Designing a minibinder against an ISXO2-like transposase domain

The target is an ISXO2-like transposase domain-containing protein from Sphingomonadales.

Target sequence: MGRQIRYQMAALDDKTMLGGQDTPVFVRLETIRPIIRRAKGRHGSARILIANDGSAVKTVVIARSTPKHLRDALTIKAYPDSQLVTDCPSAFKLMSDASSWRQVQYQSPVLGLHSDLQHQNYGFLKYFQLMFRTQYKSISHHRLWLYLKEAEFRYSRRARSHETFWDLVSQFPVLTPERKQALADRNVFGCL

Starting binder: GPEFSPEEREAIAAEFIRLLLRNMRENPYYGGDDDDDDDDPNRISPADLSLFAWLMRLYPEFQQ

The predicted pose of the binder on its target:
């Protein structure tokens, strides 16, 4: 039942886009270090793109931070006419190569014009790490994206309440393997 | 989706919560080294418990 709920959260995420003409999208590439296990006793890390526009947070798992993978991930999560803002030099360089994107604005890591959006990305990251702190076990690589979709949904929609609950449960179909794979393909770029 | 009255929405939400609580009572809890790698569709992981607790807090009438 829990996995089905997370897939529904991913399906609801896929219905919306960040940004737009008057709404800047703050983007950051993060390395997270949950306990990721697929090999005996191995701990790993994962690279994620975190984007937000103040109303919602969206993530994509990036196995390789190539310019193409980052552009493709952002094209799925944000409107192409959005102003992109970043405090990460590698994210800025990769986004400036995209011909369809508006100007990427570079912001100071400490202080900047969009400090509230910057703080929301850090707040989400802390929320995600806290959400799994009590686990005695690791998260598998192939399911990390799905736990990220849960964290985004809970963080973006926190404490608002009966309408959020109704939106989640109003249509609770059994997702086909093909639909599950399509959602995964839109939230994970490359192989880990 | 289809338009539902407030009473119908409440009934659908209440039925989902009843099914969730039944799933928690009847299904085995997590008990391995890798809590998200188990392919048992009936196993409830620590992450599942966190998700279920959050859902129940969104609908406080089921917490009492």
């Amino acid at each position: 039942m829990g996995r089905q709920i997370r897939y529904q959260m991913a399906a609801l995420d896929d219905k919306t886009m960040l940004g737009g003409q008057d709404t800047p999208v703050f983007v950051r590439l993060e390395t997270i270090r949950p306990i990721i296990r697929r090999a005996k006793g191995r701990h790993g890390s994962a690279r994620i793109l975190i984007a937000n526009d103040g109303s919602a947070v969206k993530t994509v798992v990036i196995a390789r931070s190539t310019p193409k993978h980052l552009r493709d991930a952002l094209t799925i999560k944000a409107y192409p006419d959005s102003q992109l803002v970043t405090d990460c030099p590698s994210a800025f360089k990769l986004m400036s190569d995209a011909s369809s994107w508006r100007q990427v604005q570079y912001q100071s890591p400490v202080l900047g014009l969009h400090s509230d959006l910057q703080h929301q990305n850090y707040g989400f990251l802390k929320y995600f790490q806290l959400m799994f702190r009590t686990q005695y076990k690791s998260i598998s690589h192939h399911r990390l994206w799905l736990y990220l979709k849960e964290a985004e949904f809970r963080y973006s929609r926190r404490a608002r309440s009966h309408e959020t609950f109704w939106d989640l449960v109003s249509q609770f179909p059994v997702l086909t393997p093909e639909r599950k794979q399509a959602l995964a393909d839109r939230n994970v770029f490359g192989c880990l | 989706g289809p338009e539902f009255s407030p009473e119908e929405r409440e009934a659908i939400a209440a039925e989902f919560i009843r099914l969730l609580l039944r799933n928690m009572r009847e299904n085995p809890y997590y008990g391995g080294d890798d809590d998200d790698d188990d392919d048992d569709p009936n196993r409830i992981s620590p992450a599942d418990l966190s998700l279920f607790a959050w859902l129940m807090r969104l609908y406080p009438e089921f917490q009492q």

All structures and binding effects described here are computational predictions, with no experimental measurements behind them.

Trial 1 makes D36L/D48E in the starting binder, our initial working design, and the modelled interaction gets much weaker. Binder Asp36, in an acidic loop, originally rests against target Ile139, while Asp48 in helix 2 forms a salt bridge with target Arg6. The variant cannot be placed reliably. Glutamate's extra length may disturb that bridge, but the loop replacement could equally be responsible. Neither is kept.

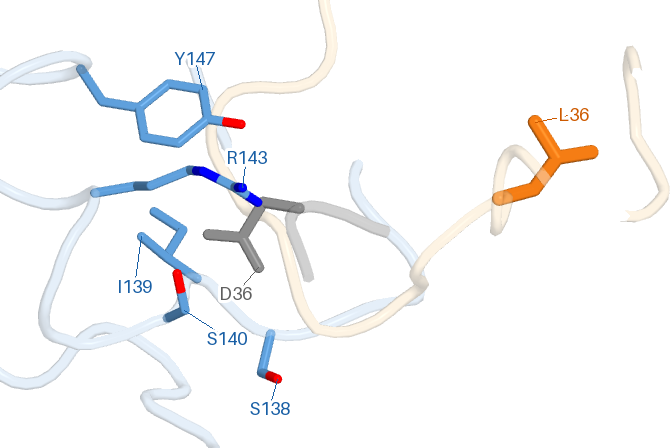
D36L overlaid on the earlier pose, with the old side chain gray, the new one orange, and target residues including Ile139 and Arg143 blue. Each close-up shows one of several predicted models, with close polar atoms joined by dashes; the text counts only contacts that most of the models share.

Trial 2, F4S/L51E/F52Q, scores far below the working design and is discarded. Binder Phe4 has no consistent partner, but Leu51 and Phe52 both lie against target Gly2 and Ile5. Making them polar probably removes a hydrophobic anchor, although no dependable model of the new complex emerges to show this.

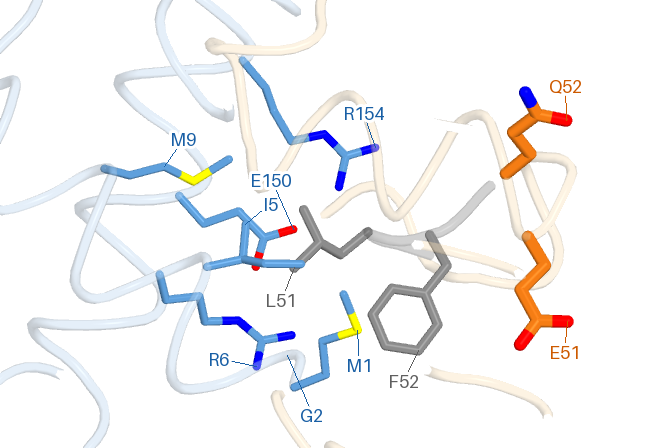
L51E/F52Q overlaid on the earlier pose, near target Met1, Gly2, Ile5 and Glu150.

Trial 3, L51K/L58F, is predicted to be very harmful. Binder Leu51 normally fits among target Gly2, Ile5, Arg6 and Glu150, and binder Leu58 meets target Thr164 and Phe165. The variant's position is uncertain. Burying a lysine may be costly even with a glutamate nearby, or phenylalanine may crowd its site. Both leucines stay.

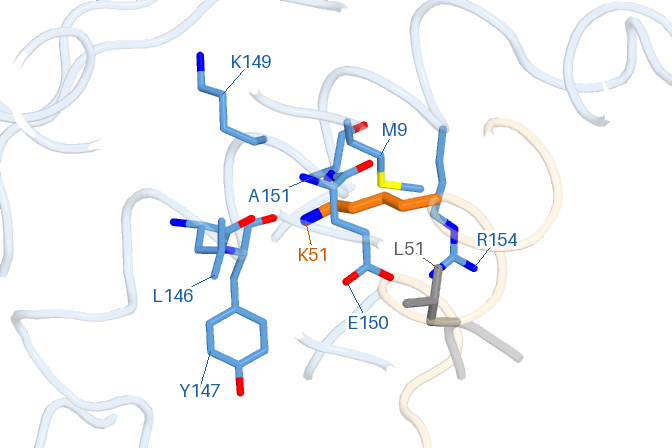
L51K overlaid on the earlier pose, near target Met9, Tyr147 and Glu150.

Trial 4, F16Y/P46V/Y59M, gives a much poorer predicted binder and is dropped. Phe16, in binder helix 1, nestles among target Met1, Ile5, Phe165, Val169 and Phe172, whereas binder Pro46 and Tyr59 make little or no contact. A hydroxyl may be unwelcome in such oily surroundings, but with three replacements and no trustworthy pose, the cause remains open.

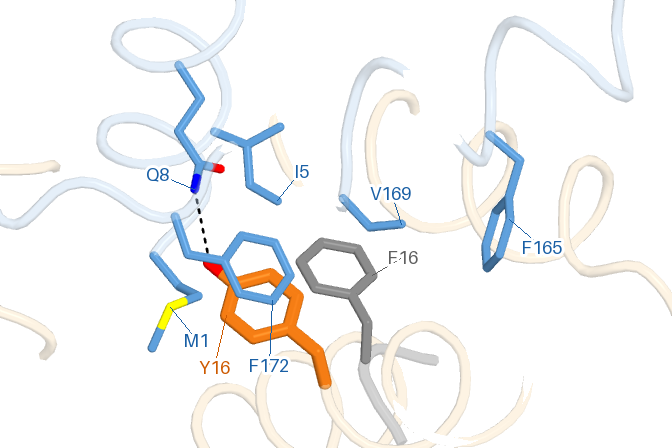
F16Y among target Met1, Ile5, Phe165, Val169 and Phe172.

Trial 5, R9K/A13G/Y59F, is predicted to be harmless but brings no gain. Binder Lys9 preserves arginine's contact with target Trp166. Binder Gly13 gives up most of alanine's contact with target Phe165, while Phe59 begins to touch that ring, and binder Phe16 loses target Phe172. These changes may offset one another. The working design is unchanged.

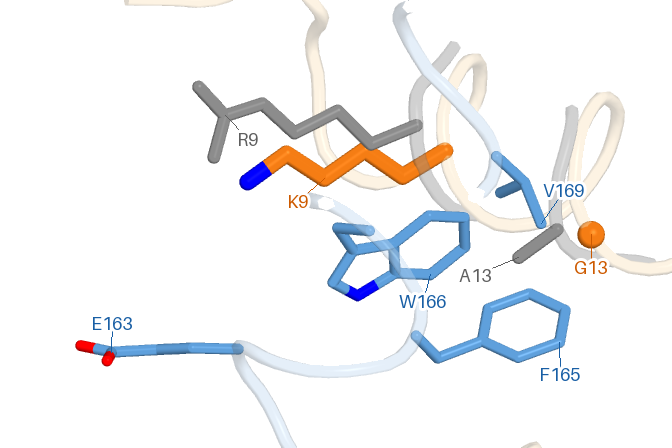
R9K/A13G beside target Phe165 and Trp166.

Trial 6, L20F/F52Y, is expected to hurt and is not adopted. Binder Leu20 and Phe52 both contact target Met1, with the phenylalanine also covering target Gly2 and Ile5. The variant finds no convincing placement, which suggests limited tolerance here for extra bulk, a hydroxyl, or the two together.

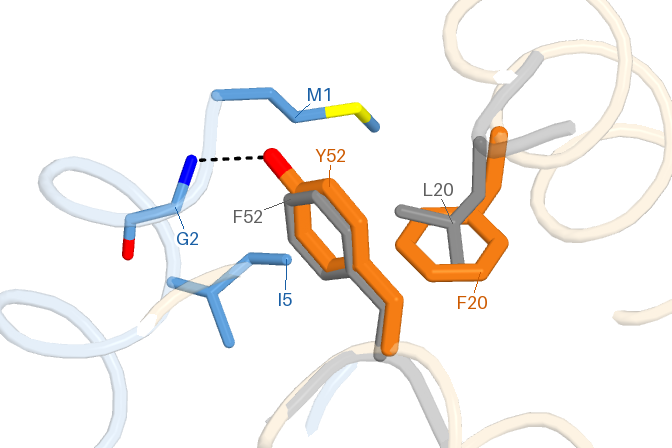
L20F/F52Y beside target Met1, Gly2 and Ile5.

Trial 7 makes D35E/D38E, and the modelled interaction gets stronger. In the binder loop, Asp38 only grazes target Arg3 and Arg143. Glu38 makes backbone hydrogen bonds to both, a hydrogen bond to target Ser140 and a salt bridge with target Arg143. An extra methylene plausibly brings its charge within reach. Binder position 35 stays peripheral, so the contacts point to Glu38, though it is not tested alone. Both replacements enter the working design.

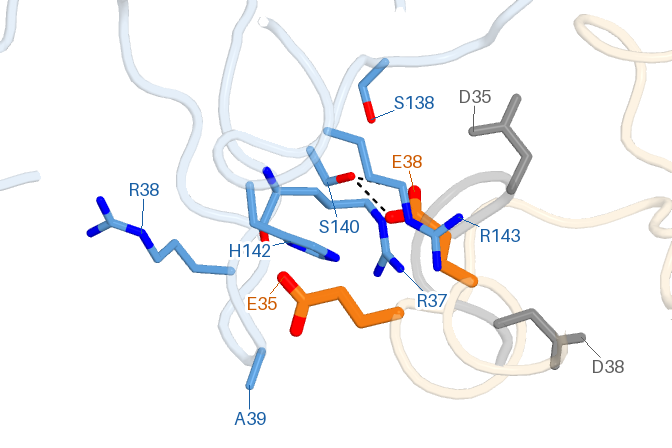
D35E/D38E near target Arg38, Ser140 and Arg143.

Trial 8, R9K/L58E, scores below the working design and is set aside. Binder Lys9 still meets target Trp166, but Glu58 loses leucine's packing against target Ser161, Thr164 and Phe165. The binder shifts, and its loop contacts rearrange. Since R9K also appears in the neutral trial 5, the charge at position 58 is the likelier cause.

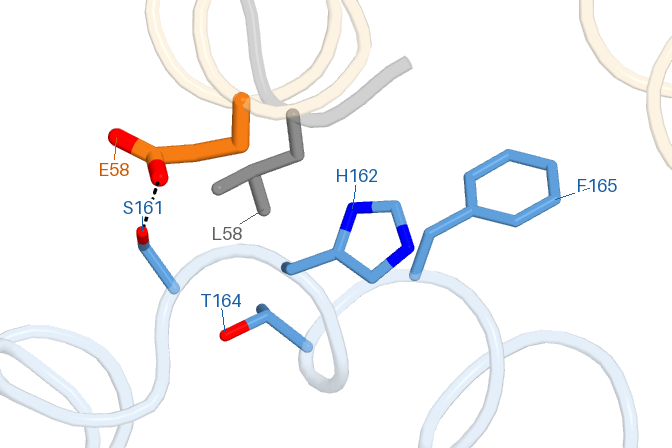
L58E beside target Ser161, Thr164 and Phe165.

Trial 9, N23E/E61I, yields a better predicted binder. In binder helix 1, Glu23 keeps asparagine's contact with target Met1 and adds a hydrogen bond to its backbone. In helix 2, Glu61 has no regular partner, whereas Ile61 settles against target Ser161 and His162. Binder Glu38 also gains a hydrogen bond to target Tyr147. Either the new polar bonds or the added packing could explain the gain, and both replacements are carried forward.

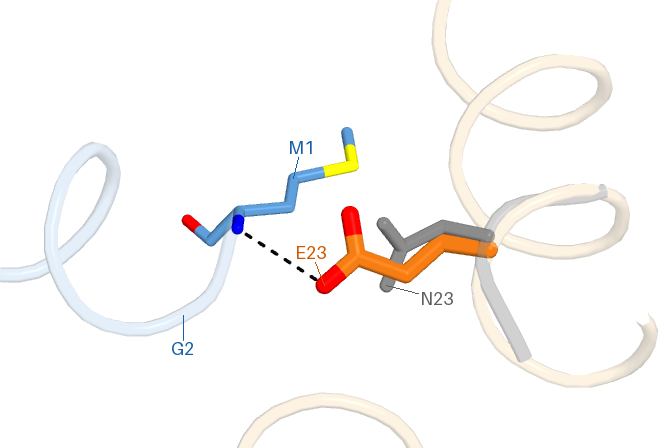
N23E beside target Met1 and Gly2.

Trial 10, L51K/I61N, is expected to hurt badly and is rejected. It puts a charge at the binder's contact with target Ile5 and removes the isoleucine beside target Ser161 and His162. As in trial 3, a Lys51 variant has no reliable pose, reinforcing the inference that this site prefers a nonpolar residue.

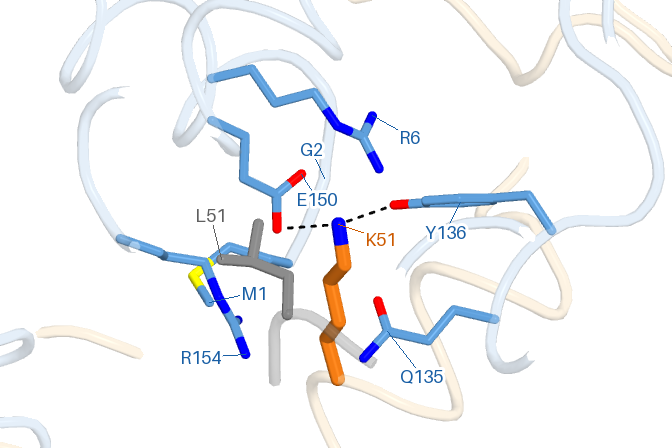
L51K near target Gly2, Arg6 and Glu150.

Trial 11, R9M/D34S, scores far below the working design, which stays as it is. Binder Met9 touches target Trp166 as arginine does, and position 34 has no persistent contact before or after. Binder Asp33 loses its packing against target Lys137, but the contacts do not explain so large a drop.

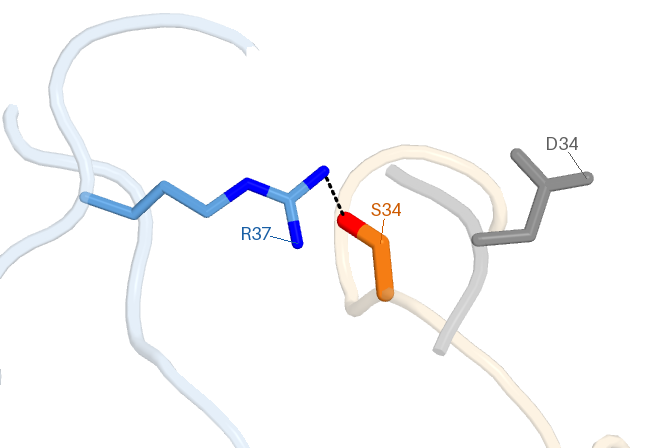
D34S near target Arg37.

Trial 12, A13G/L19R/S45R, is predicted to be helpful. Where binder Leu19 only brushes target Met1, Arg19 lies against it and hydrogen bonds to target Gln4, as suits a long side chain with a polar tip. Binder Asp39 gains a salt bridge with target Arg3. These gains seem to outweigh several costs: binder Gly13 has less contact with target Phe165, Arg45 replaces an unengaged serine with a positive charge near target Arg143, and binder Glu38 loses its bonds to target Ser140 and Tyr147. All three replacements join the working design, their separate effects unknown.

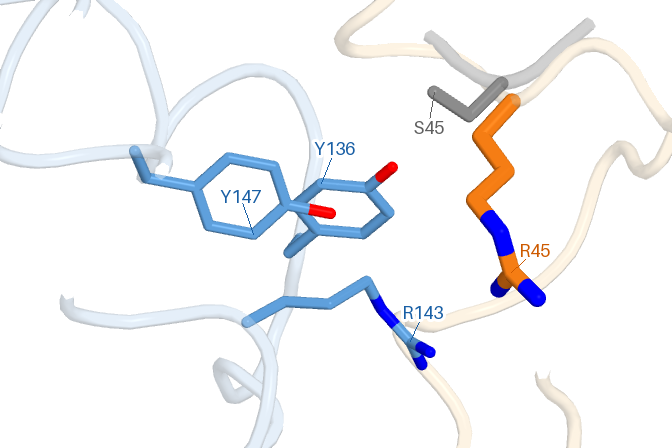
S45R near target Tyr136, Arg143 and Tyr147.

Trial 13 makes R9E/L51F, and the modelled interaction gets far weaker. Binder Arg9 normally leans on target Trp166, and Leu51 sits between target Ile5, Arg6 and Glu150. The variant has no well-defined placement. A rigid ring may not fit the leucine's space, although the charge reversal at position 9 could also matter. Neither is retained.

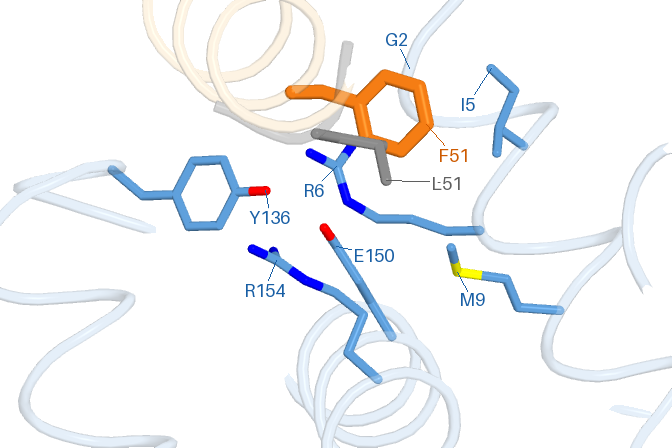
L51F among target Ile5, Arg6, Met9 and Glu150.

Trial 14, F16N/L58M, is a much poorer predicted binder and is discarded. No credible pose is found. Small, polar asparagine probably cannot replace the binder's ring among target Ile5, Phe165 and Val169. Methionine is a milder change at position 58, but may contribute.

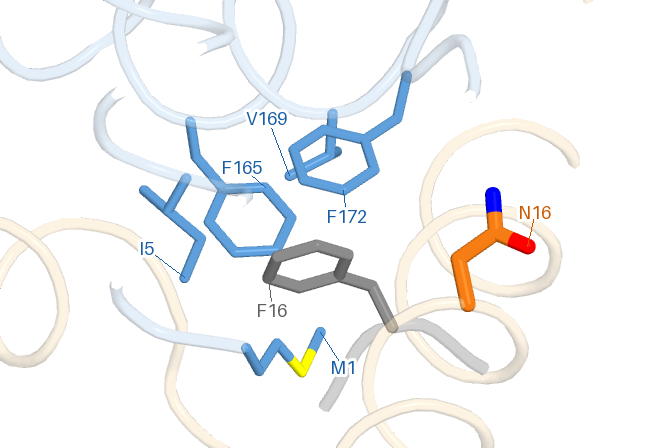
F16N overlaid on the earlier pose, among target Ile5, Phe165, Val169 and Phe172.

Trial 15, R19E/E35D/P46Y, is predicted to be harmful and is not kept. Binder Glu19 lacks arginine's bond to target Gln4 and scarcely reaches target Met1. Binder Glu23 also loses its bond to that methionine, and Asp39 its bridge to target Arg143. New contacts, including a salt bridge from binder Asp35 to target Arg37 and packing of Tyr46 against target Lys137, apparently fail to compensate.

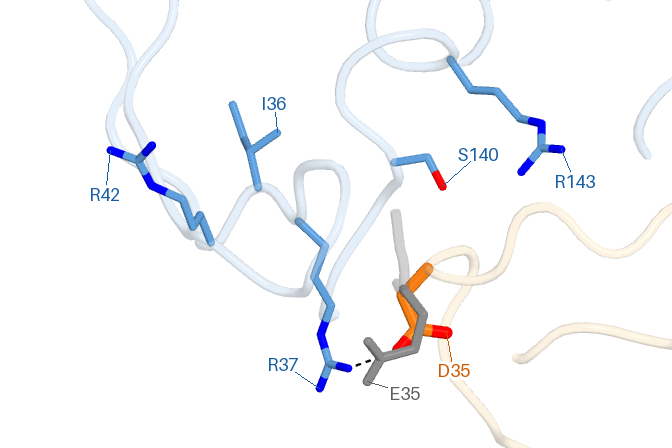
E35D near target Ile36, Arg37 and Arg143.

Trial 16, R57L/L58E, is expected to hurt greatly and is dropped. Removing binder Arg57 should relieve repulsion from target Arg154, but the leucine finds no lasting partner. Binder Glu58 keeps only target Ser161, losing Thr164 and Phe165, and binder Arg19, Ile61 and Phe62 lose contacts too. Together with trial 8, this suggests that glutamate is a poor substitute for leucine at position 58.

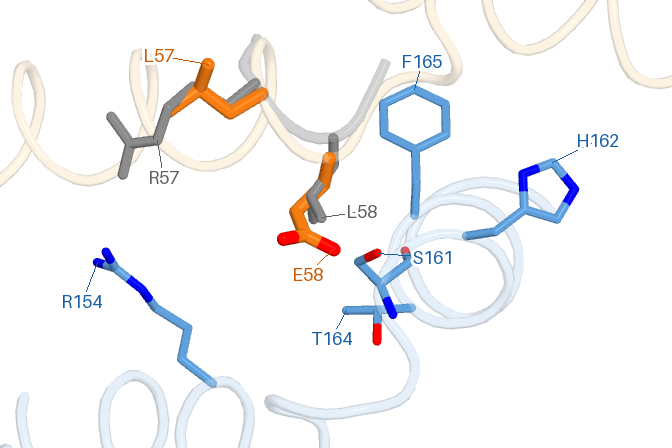
R57L/L58E near target Arg154, Ser161 and Phe165.

The best design overall comes from trial 12. It carries A13G/L19R/N23E/D35E/D38E/S45R/E61I, has a confidently modelled interface, and is a far better predicted binder than the start.

Final binder: GPEFSPEEREAIGAEFIRRLLREMRENPYYGGDDEDDEDDPNRIRPADLSLFAWLMRLYPIFQQ

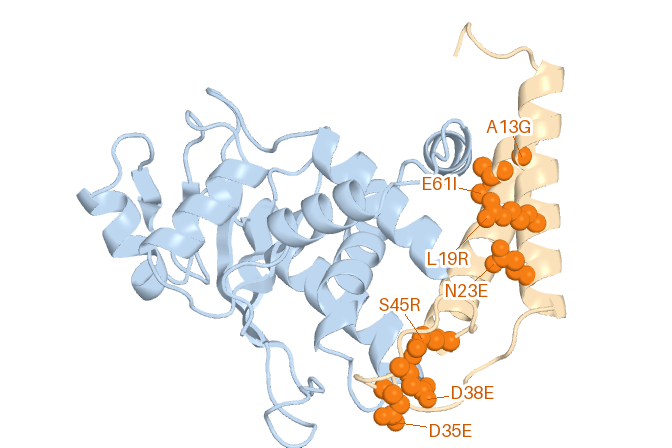
The final complex, with the target pale blue, the binder pale orange and side chains that differ from the start as orange spheres.

Against this target, the predictions favor a hydrophobic core on two binder helices. It has phenylalanine at 16 for the patch around target Ile5, Phe165 and Val169, leucine at 51 and phenylalanine at 52 for target Gly2 and Ile5, and leucine at 58 for target Thr164 and Phe165. Binder Trp54, never varied, covers target Met9 and Phe153, while binder Asp48 pairs with target Arg6.

Around this core, the predictions favor long polar binder side chains, Arg19 and Glu23, near target Met1, and a nonpolar Ile61 beside target Ser161 and His162. They also favor an acidic binder loop, including Glu38 and Asp39, facing target Arg3 and Arg143. Binder Asp34 bridges to target Arg143 in the final model too, although loop contacts vary between models.

The replacements to avoid, on these predictions, are charge or an aromatic ring at binder position 51, polar groups at 16 or 52, and glutamate at 58. Each is tested only alongside other replacements, so the patterns that recur across trials deserve the most weight.